Researcher: An isoleucine on a target helix sits amid the binder's nonpolar side chains. The target is a Bacteroidota type I restriction enzyme HsdR N-terminal domain-containing protein, and the design a 94-residue minibinder.

Target sequence: MQTNDSFRIRIIDGKKKIFDPIRKAYVAFTPEEMVRQAYLKYLINELHIPEIAISVEKKVVYNSLTKRYDIVVAKPDGSVLLAVECKAESIEINENTLHQLAMYNRELQAKYLVLYNGKEQVVLKQNKLDYLRIEELPSYKEMIASV

Starting binder: MAKKKDEEYDYIIDPVLKEILKEVDEFFKEYGIIMDSPAWQKRVKRKARNDLLYNLPDPPDGELTEEALEKLEKELSKELKKRNKKYKKLKKKK

A model of the two together, with the target as the first chain:
Amino acid sequence: MQTNDSFRIRIIDGKKKIFDPIRKAYVAFTPEEMVRQAYLKYLINELHIPEIAISVEKKVVYNSLTKRYDIVVAKPDGSVLLAVECKAESIEINENTLHQLAMYNRELQAKYLVLYNGKEQVVLKQNKLDYLRIEELPSYKEMIASV
Amino acid sequence: MAKKKDEEYDYIIDPVLKEILKEVDEFFKEYGIIMDSPAWQKRVKRKARNDLLYNLPDPPDGELTEEALEKLEKELSKELKKRNKKYKKLKKKK
Repeated sequence: MQTNDSFRIRIIDGKKKIFDPIRKAYVAFTPEEMVRQAYLKYLINELHIPEIAISVEKKVVYNSLTKRYDIVVAKPDGSVLLAVECKAESIEINENTLHQLAMYNRELQAKYLVLYNGKEQVVLKQNKLDYLRIEELPSYKEMIASV
Repeated sequence: MAKKKDEEYDYIIDPVLKEILKEVDEFFKEYGIIMDSPAWQKRVKRKARNDLLYNLPDPPDGELTEEALEKLEKELSKELKKRNKKYKKLKKKK
């Protein structure tokens, strides 16, 4: 968690819930949800991505297949610029998970792919037909300028 | 008891509409993006619905909520059409 903002957490019907600012709702408090909410804060507060461009738990359909992404950010034309997969902090990021991220998302044609586990991230940038690893995402303005 | 209308949710609709249209205008100003594709239309409408539902009284009146959602979508569609037309003209002049 890289932001200084606190999460909005409440007990609702005896269950711990965390606020999602994109969906405007309290959702189940789980390790994976905490990771997702931490990355959302980073996207909004550090990268200055407008909330209107962000979707959470977005289902995307390819040739009758359906895939769900933890976070999706829109390109200028409304298609997918960035797709983010979040894992609980106990899950290790390694070369096998990087390869699967790239392969799983080839048909999406997103310019950027991210895998985040709460401690570290892997960022892939599209380069022609492949993905190249880069150190971090650029700002939203920079991301859309290369299209 | 007021008939009309101590029970309308217009006071919730108007700020929600104003704020989302401000975001649309700022998006065009900053990035030159016109929100006229089906994907953008869905995003804007979904955000507006979520913002409205979040600001409803607890508990909300079900009939007033449905009326507010319909009114919000109708007004939002109208304002988006105006902006899309306006912004397309502005881009052509450049």

Modeller: That is the target's Ile52. Every structure and outcome here is computed, not measured. Each round mutates the binder's parent sequence, meaning the best design so far.

Researcher: True or false: p.Trp40Tyr, in helix 2, favors binding.

Modeller: False; predicted binding weakens. Tryptophan lies against the target's Ile52, Ala53, Ala74 and Gly78 and hydrogen-bonds to the Pro76 backbone. Tyrosine bonds to the Lys75 backbone instead and leaves Ile52, Ala53 and Ala74, probably because its smaller ring cannot span the patch.

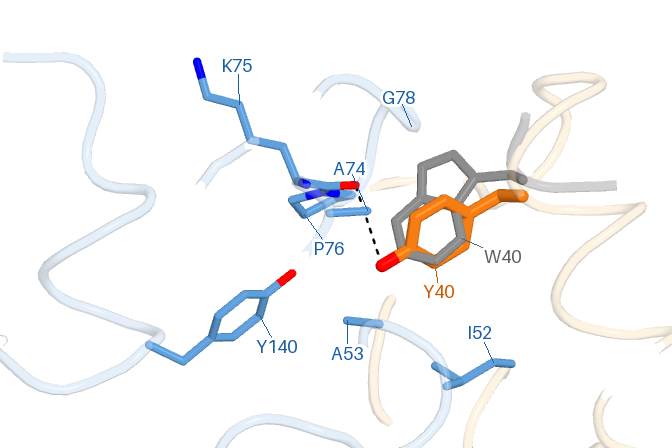
p.Trp40Tyr near target Ile52, Ala74 and Pro76, with the old side chain gray, the new one orange and target residues blue. The close-ups each come from a single predicted structure, whose polar contacts are dashed; the text follows the consensus of the predictions, so the two can differ.

Researcher: Does p.Glu23Leu/p.Glu30Gln/p.Asn50Tyr make it bind better?

Modeller: No, it is predicted to bind far worse, with no reliable placement. In the parent sequence, Glu23 grazes the target's Ile52, Glu30 forms a salt bridge with Lys141, and Asn50 rests against Arg23 and Lys24. Glutamine cannot keep that charge pairing, but the mutations' effects are inseparable.

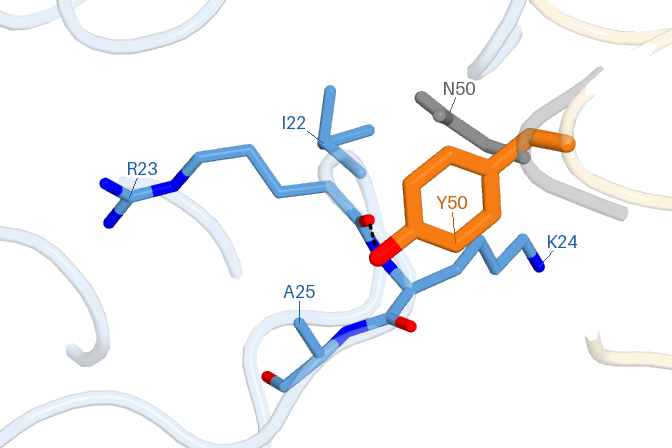
p.Asn50Tyr beside target Arg23 and Lys24.

Researcher: Could p.Tyr31Val, in helix 1, boost affinity?

Modeller: No, modelled affinity falls. Tyrosine covers the target's Pro50, Tyr140, Lys141 and Ile144. Valine keeps only Tyr140 and Ile144, suggesting it is too short for this surface.

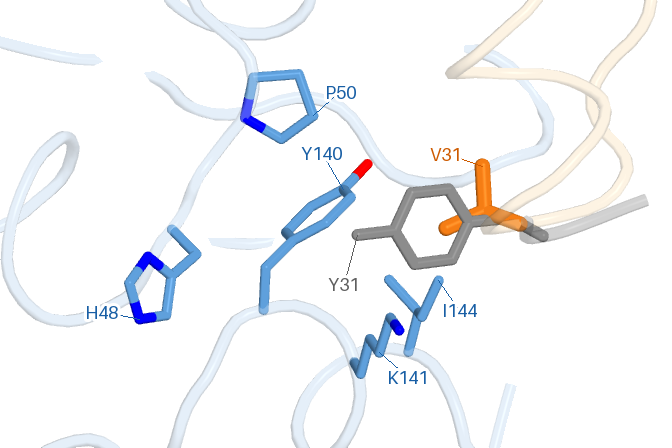
p.Tyr31Val among target Pro50, Tyr140, Lys141 and Ile144.

Researcher: True or false: p.Glu30Tyr/p.Ala39Thr favors binding.

Modeller: False; predicted binding drops sharply. Tyrosine only brushes the target's Lys141, while threonine meets Gly78 as alanine does. The lost salt bridge is a plausible cause, though threonine's extra bulk may contribute.

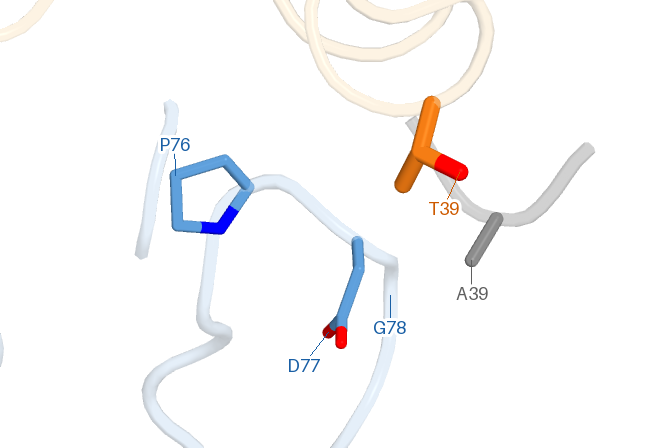
p.Ala39Thr beside target Pro76, Asp77 and Gly78.

Researcher: Does p.Ile20Phe/p.Val44Gln/p.Tyr54Arg improve binding?

Modeller: No, the prediction is far worse and gives no dependable complex. Ile20 skims the target's Ile52 and Val44 rests on it, while Tyr54 hydrogen-bonds to Arg8 and lies against Phe19 and Lys24. Glutamine beside a hydrophobe, or arginine among positive charges, could each be costly.

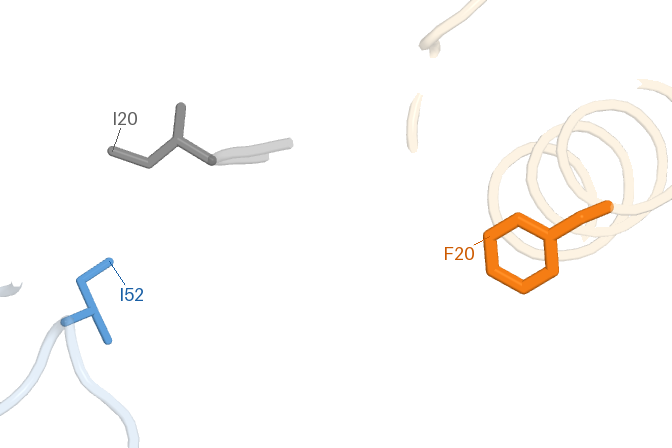
p.Ile20Phe near target Ile52, overlaid on the parent sequence's pose.

Researcher: Could p.Arg43Trp/p.Lys47Leu, both in helix 2, strengthen binding?

Modeller: No, expected binding is much weaker, and the binder's position is uncertain. Arg43 hydrogen-bonds to the target's Ser55 and Ala53 backbone, while Lys47 pairs with Glu51 and touches Ile52. Tryptophan may crowd the site, and leucine's side chain offers no polar bond.

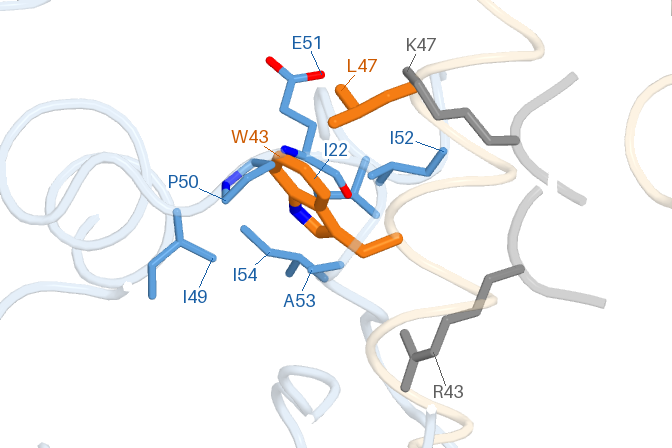
p.Arg43Trp/p.Lys47Leu near target Glu51, Ile52 and Ala53, overlaid on the parent sequence's pose.

Researcher: True or false: p.Arg46Gln/p.Tyr54Phe favors binding.

Modeller: False; predicted binding is about unchanged. Glutamine gives up a hydrogen bond to the target's Ser55 but removes a positive charge near Lys58. Phenylalanine loses the bond to Arg8, keeps Phe19 and Lys24, and adds Tyr26. These trades may cancel, and the parent sequence stays.

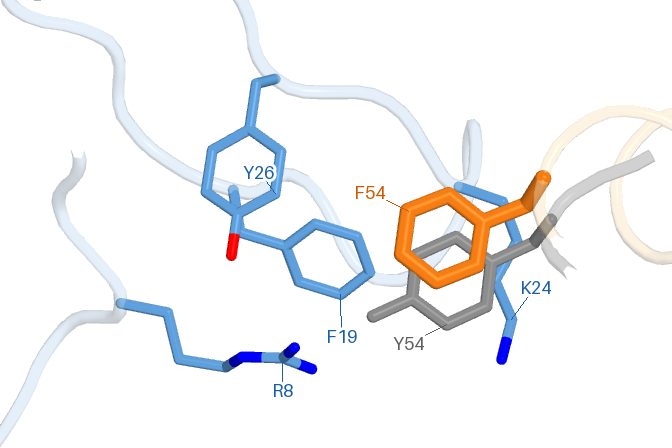
p.Tyr54Phe among target Arg8, Phe19, Lys24 and Tyr26.

Researcher: Does p.Arg43Gln make it bind better?

Modeller: No, modelled binding stays about level. Glutamine keeps the bond to the target's Ser55, trades the Ala53 backbone for those of Ile52 and Ile54, and loses touch with Ala74. It also removes like charge near Lys58, so arginine seems dispensable here.

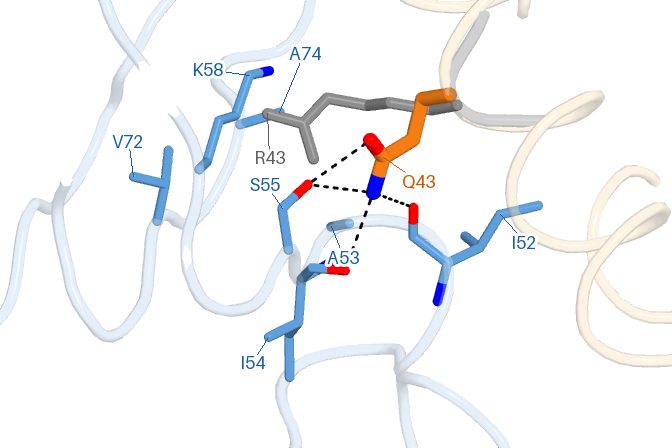
p.Arg43Gln near target Ile52, Ile54, Ser55 and Lys58.

Researcher: Could p.Tyr31Ile/p.Val44Met/p.Tyr54Asp boost affinity?

Modeller: No, predicted affinity falls steeply, with no convincing docking. The aromatic rings on the target's Tyr140 and Phe19 patches both go, and the side chain on Ile52 lengthens. The valine result makes position 31 a suspect, without settling it.

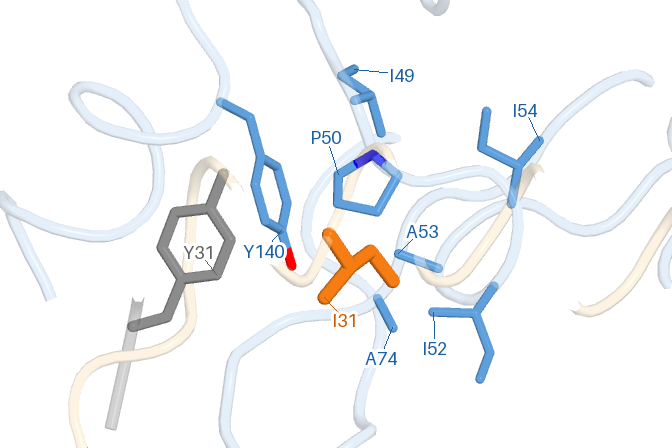
p.Tyr31Ile with target Pro50, Ile52 and Tyr140, overlaid on the parent sequence's pose.

Researcher: True or false: p.Arg43Ile/p.Lys47His favors binding.

Modeller: True, by prediction, and this becomes the parent sequence. Isoleucine sheds arginine's hydrogen bonds and its charge near the target's Lys58, touching only lightly. Histidine stays on Ile52 and swaps the Glu51 salt bridge for hydrogen bonds to the Glu51, Ile52 and Ile54 backbone. Those bonds may drive the gain, but neither mutation appears alone.

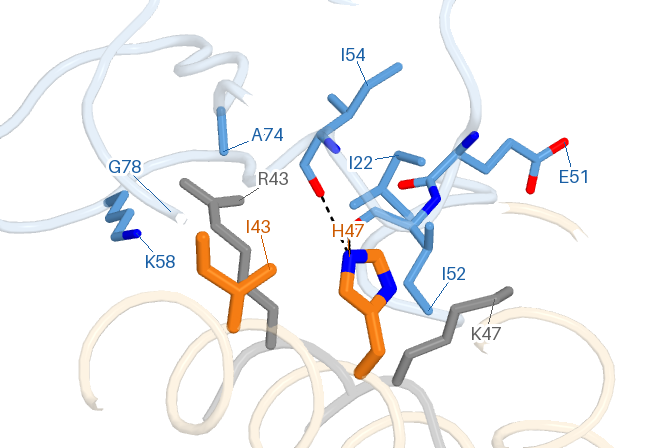
p.Arg43Ile/p.Lys47His among target Glu51, Ile52, Ile54 and Lys58.

Researcher: Does p.Glu30Phe/p.Tyr31Trp improve binding?

Modeller: No, computed binding is far worse, and no placement is trustworthy. Phenylalanine cannot form the salt bridge to the target's Lys141, and tryptophan may be too large for tyrosine's place between Pro50 and Ile144.

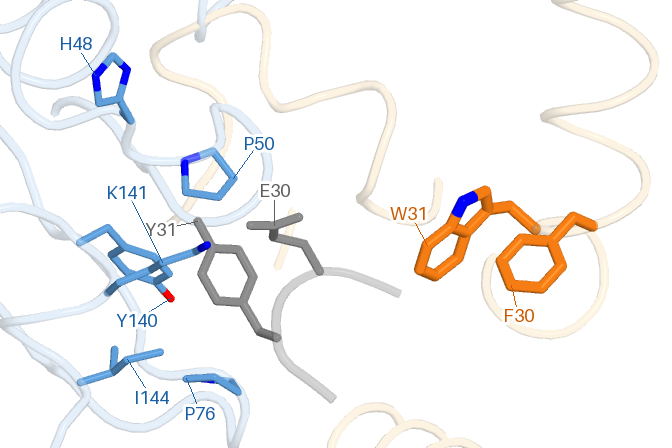
p.Glu30Phe/p.Tyr31Trp near target Pro50, Tyr140 and Lys141, overlaid on the parent sequence's pose.

Researcher: Could p.Asn50Glu, in helix 2, strengthen binding?

Modeller: No, it is expected to stay about level, so asparagine remains. Asparagine now hydrogen-bonds to the target's Ile22 backbone and touches Arg23 and Lys24. Glutamate keeps only Arg23 and, despite its complementary charge, forms no salt bridge.

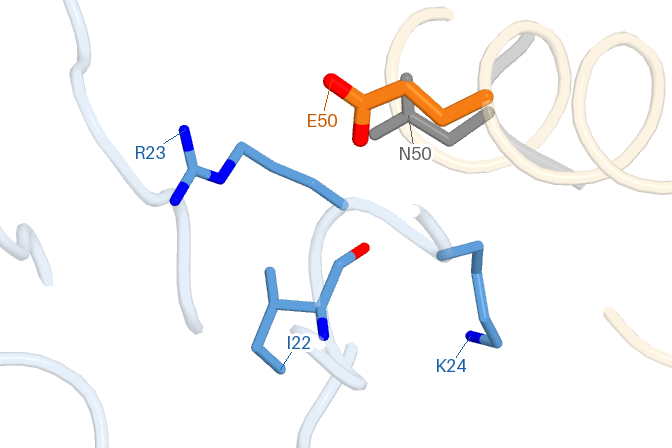
p.Asn50Glu beside target Ile22, Arg23 and Lys24.

Researcher: True or false: p.Pro59Ser, in a loop, favors binding.

Modeller: True; predicted binding improves, and serine joins the parent sequence. Neither residue makes lasting contact with the target. The binder's Ile33, Met35 and Trp40 regain contacts, but they also do so with p.Asn50Glu to no benefit, so contacts leave this gain unexplained.

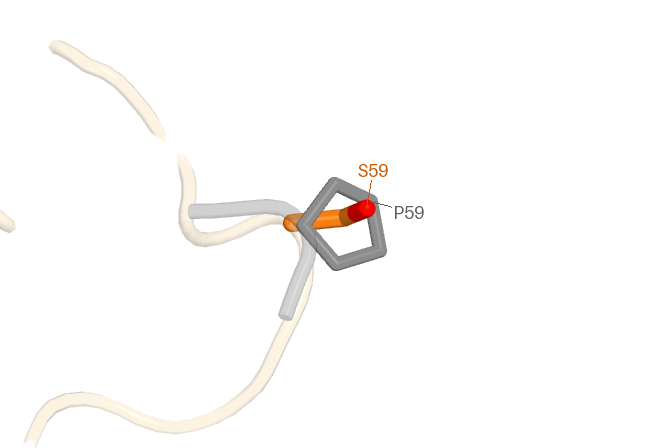
p.Pro59Ser, with no target residue near enough to draw.

Researcher: Does p.Ile33Val, in the loop after helix 1, make it bind better?

Modeller: No, modelled binding is much the same, and isoleucine stays. Both side chains rest on the target's Pro76, so the extra carbon appears to matter little.

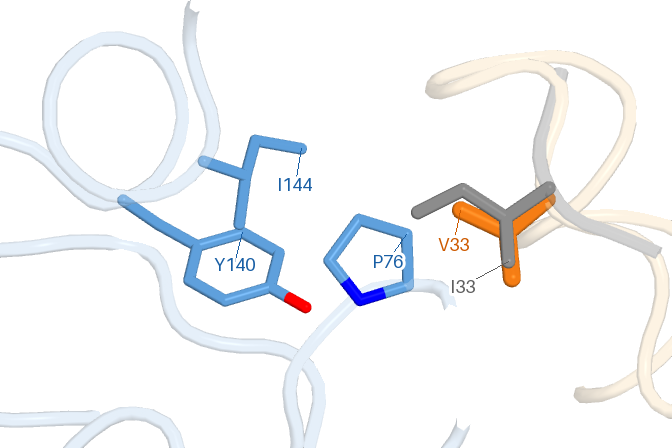
p.Ile33Val near target Pro76, Tyr140 and Ile144.

Researcher: Could p.Lys5Ser/p.Glu23Met/p.Val44Ile boost affinity?

Modeller: Yes, predicted affinity rises, and all three enter the parent sequence. Glu23 and Val44 only graze the target's Ile52 by this stage, whereas methionine and isoleucine settle against it. Position 5 has no stable target contact either way. Fuller nonpolar cover of Ile52 is a likely reason, though no single mutation can be credited.

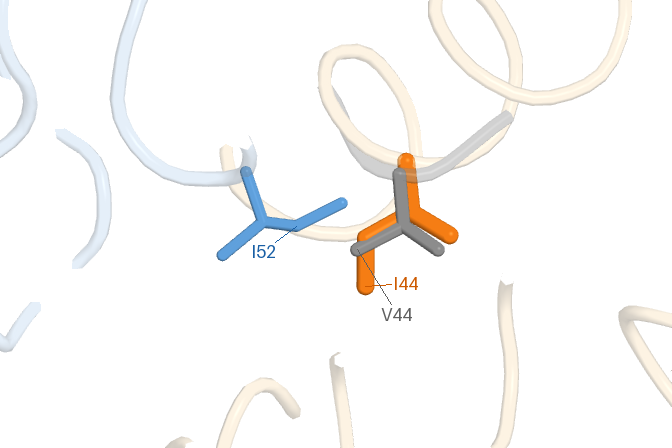
p.Val44Ile beside target Ile52.

Researcher: True or false: p.Glu30Ser, in helix 1, favors binding.

Modeller: False; predicted binding weakens. Short, neutral serine loses the salt bridge to the target's Lys141 and gains nothing in its place. This mutation stands alone, so it supports the inference that the charge pair matters.

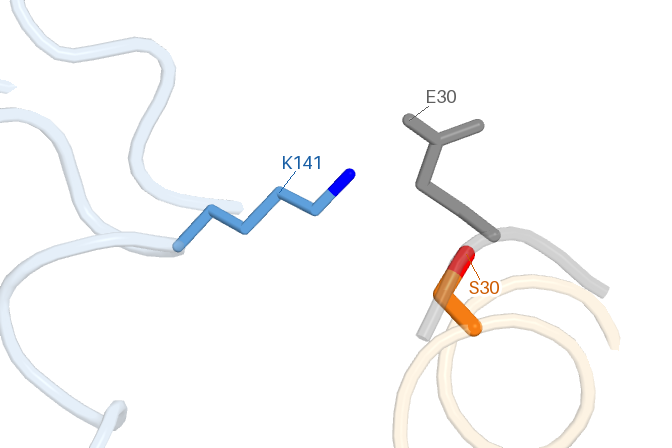
p.Glu30Ser beside target Lys141.

Researcher: Which design is best overall?

Modeller: The one carrying p.Lys5Ser/p.Glu23Met/p.Arg43Ile/p.Val44Ile/p.Lys47His/p.Pro59Ser. It is predicted to bind far better than the start, with a confidently modelled interface.

Final binder: MAKKSDEEYDYIIDPVLKEILKMVDEFFKEYGIIMDSPAWQKIIKRHARNDLLYNLPDSPDGELTEEALEKLEKELSKELKKRNKKYKKLKKKK

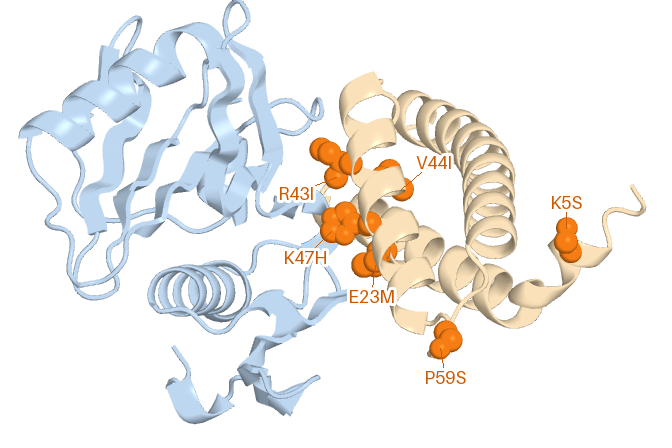
The final complex, with the target pale blue, the binder pale orange and side chains that differ from the start as orange spheres.

Researcher: What does this target want from a binder?

Modeller: The predictions favor nonpolar cover for the target's Ile52, supplied by the binder's Met23, Phe27, Met35 and Ile44, with His47 bonding to the nearby backbone. They favor tryptophan at 40 across the target's Ala53, Ala74 and Gly78, tyrosine at 31 on Pro50, Tyr140 and Ile144, and glutamate at 30 facing Lys141. An aromatic ring at 54 appears to suit the target's Phe19 and Lys24, while positions 33, 43 and 50 tolerate some change.

They disfavor shrinking the rings at 31 or 40 and removing the negative charge at 30. Bulky aromatics at 30 or 43, tryptophan at 31 and charges at 54 also look risky, although that evidence comes only from combined mutations.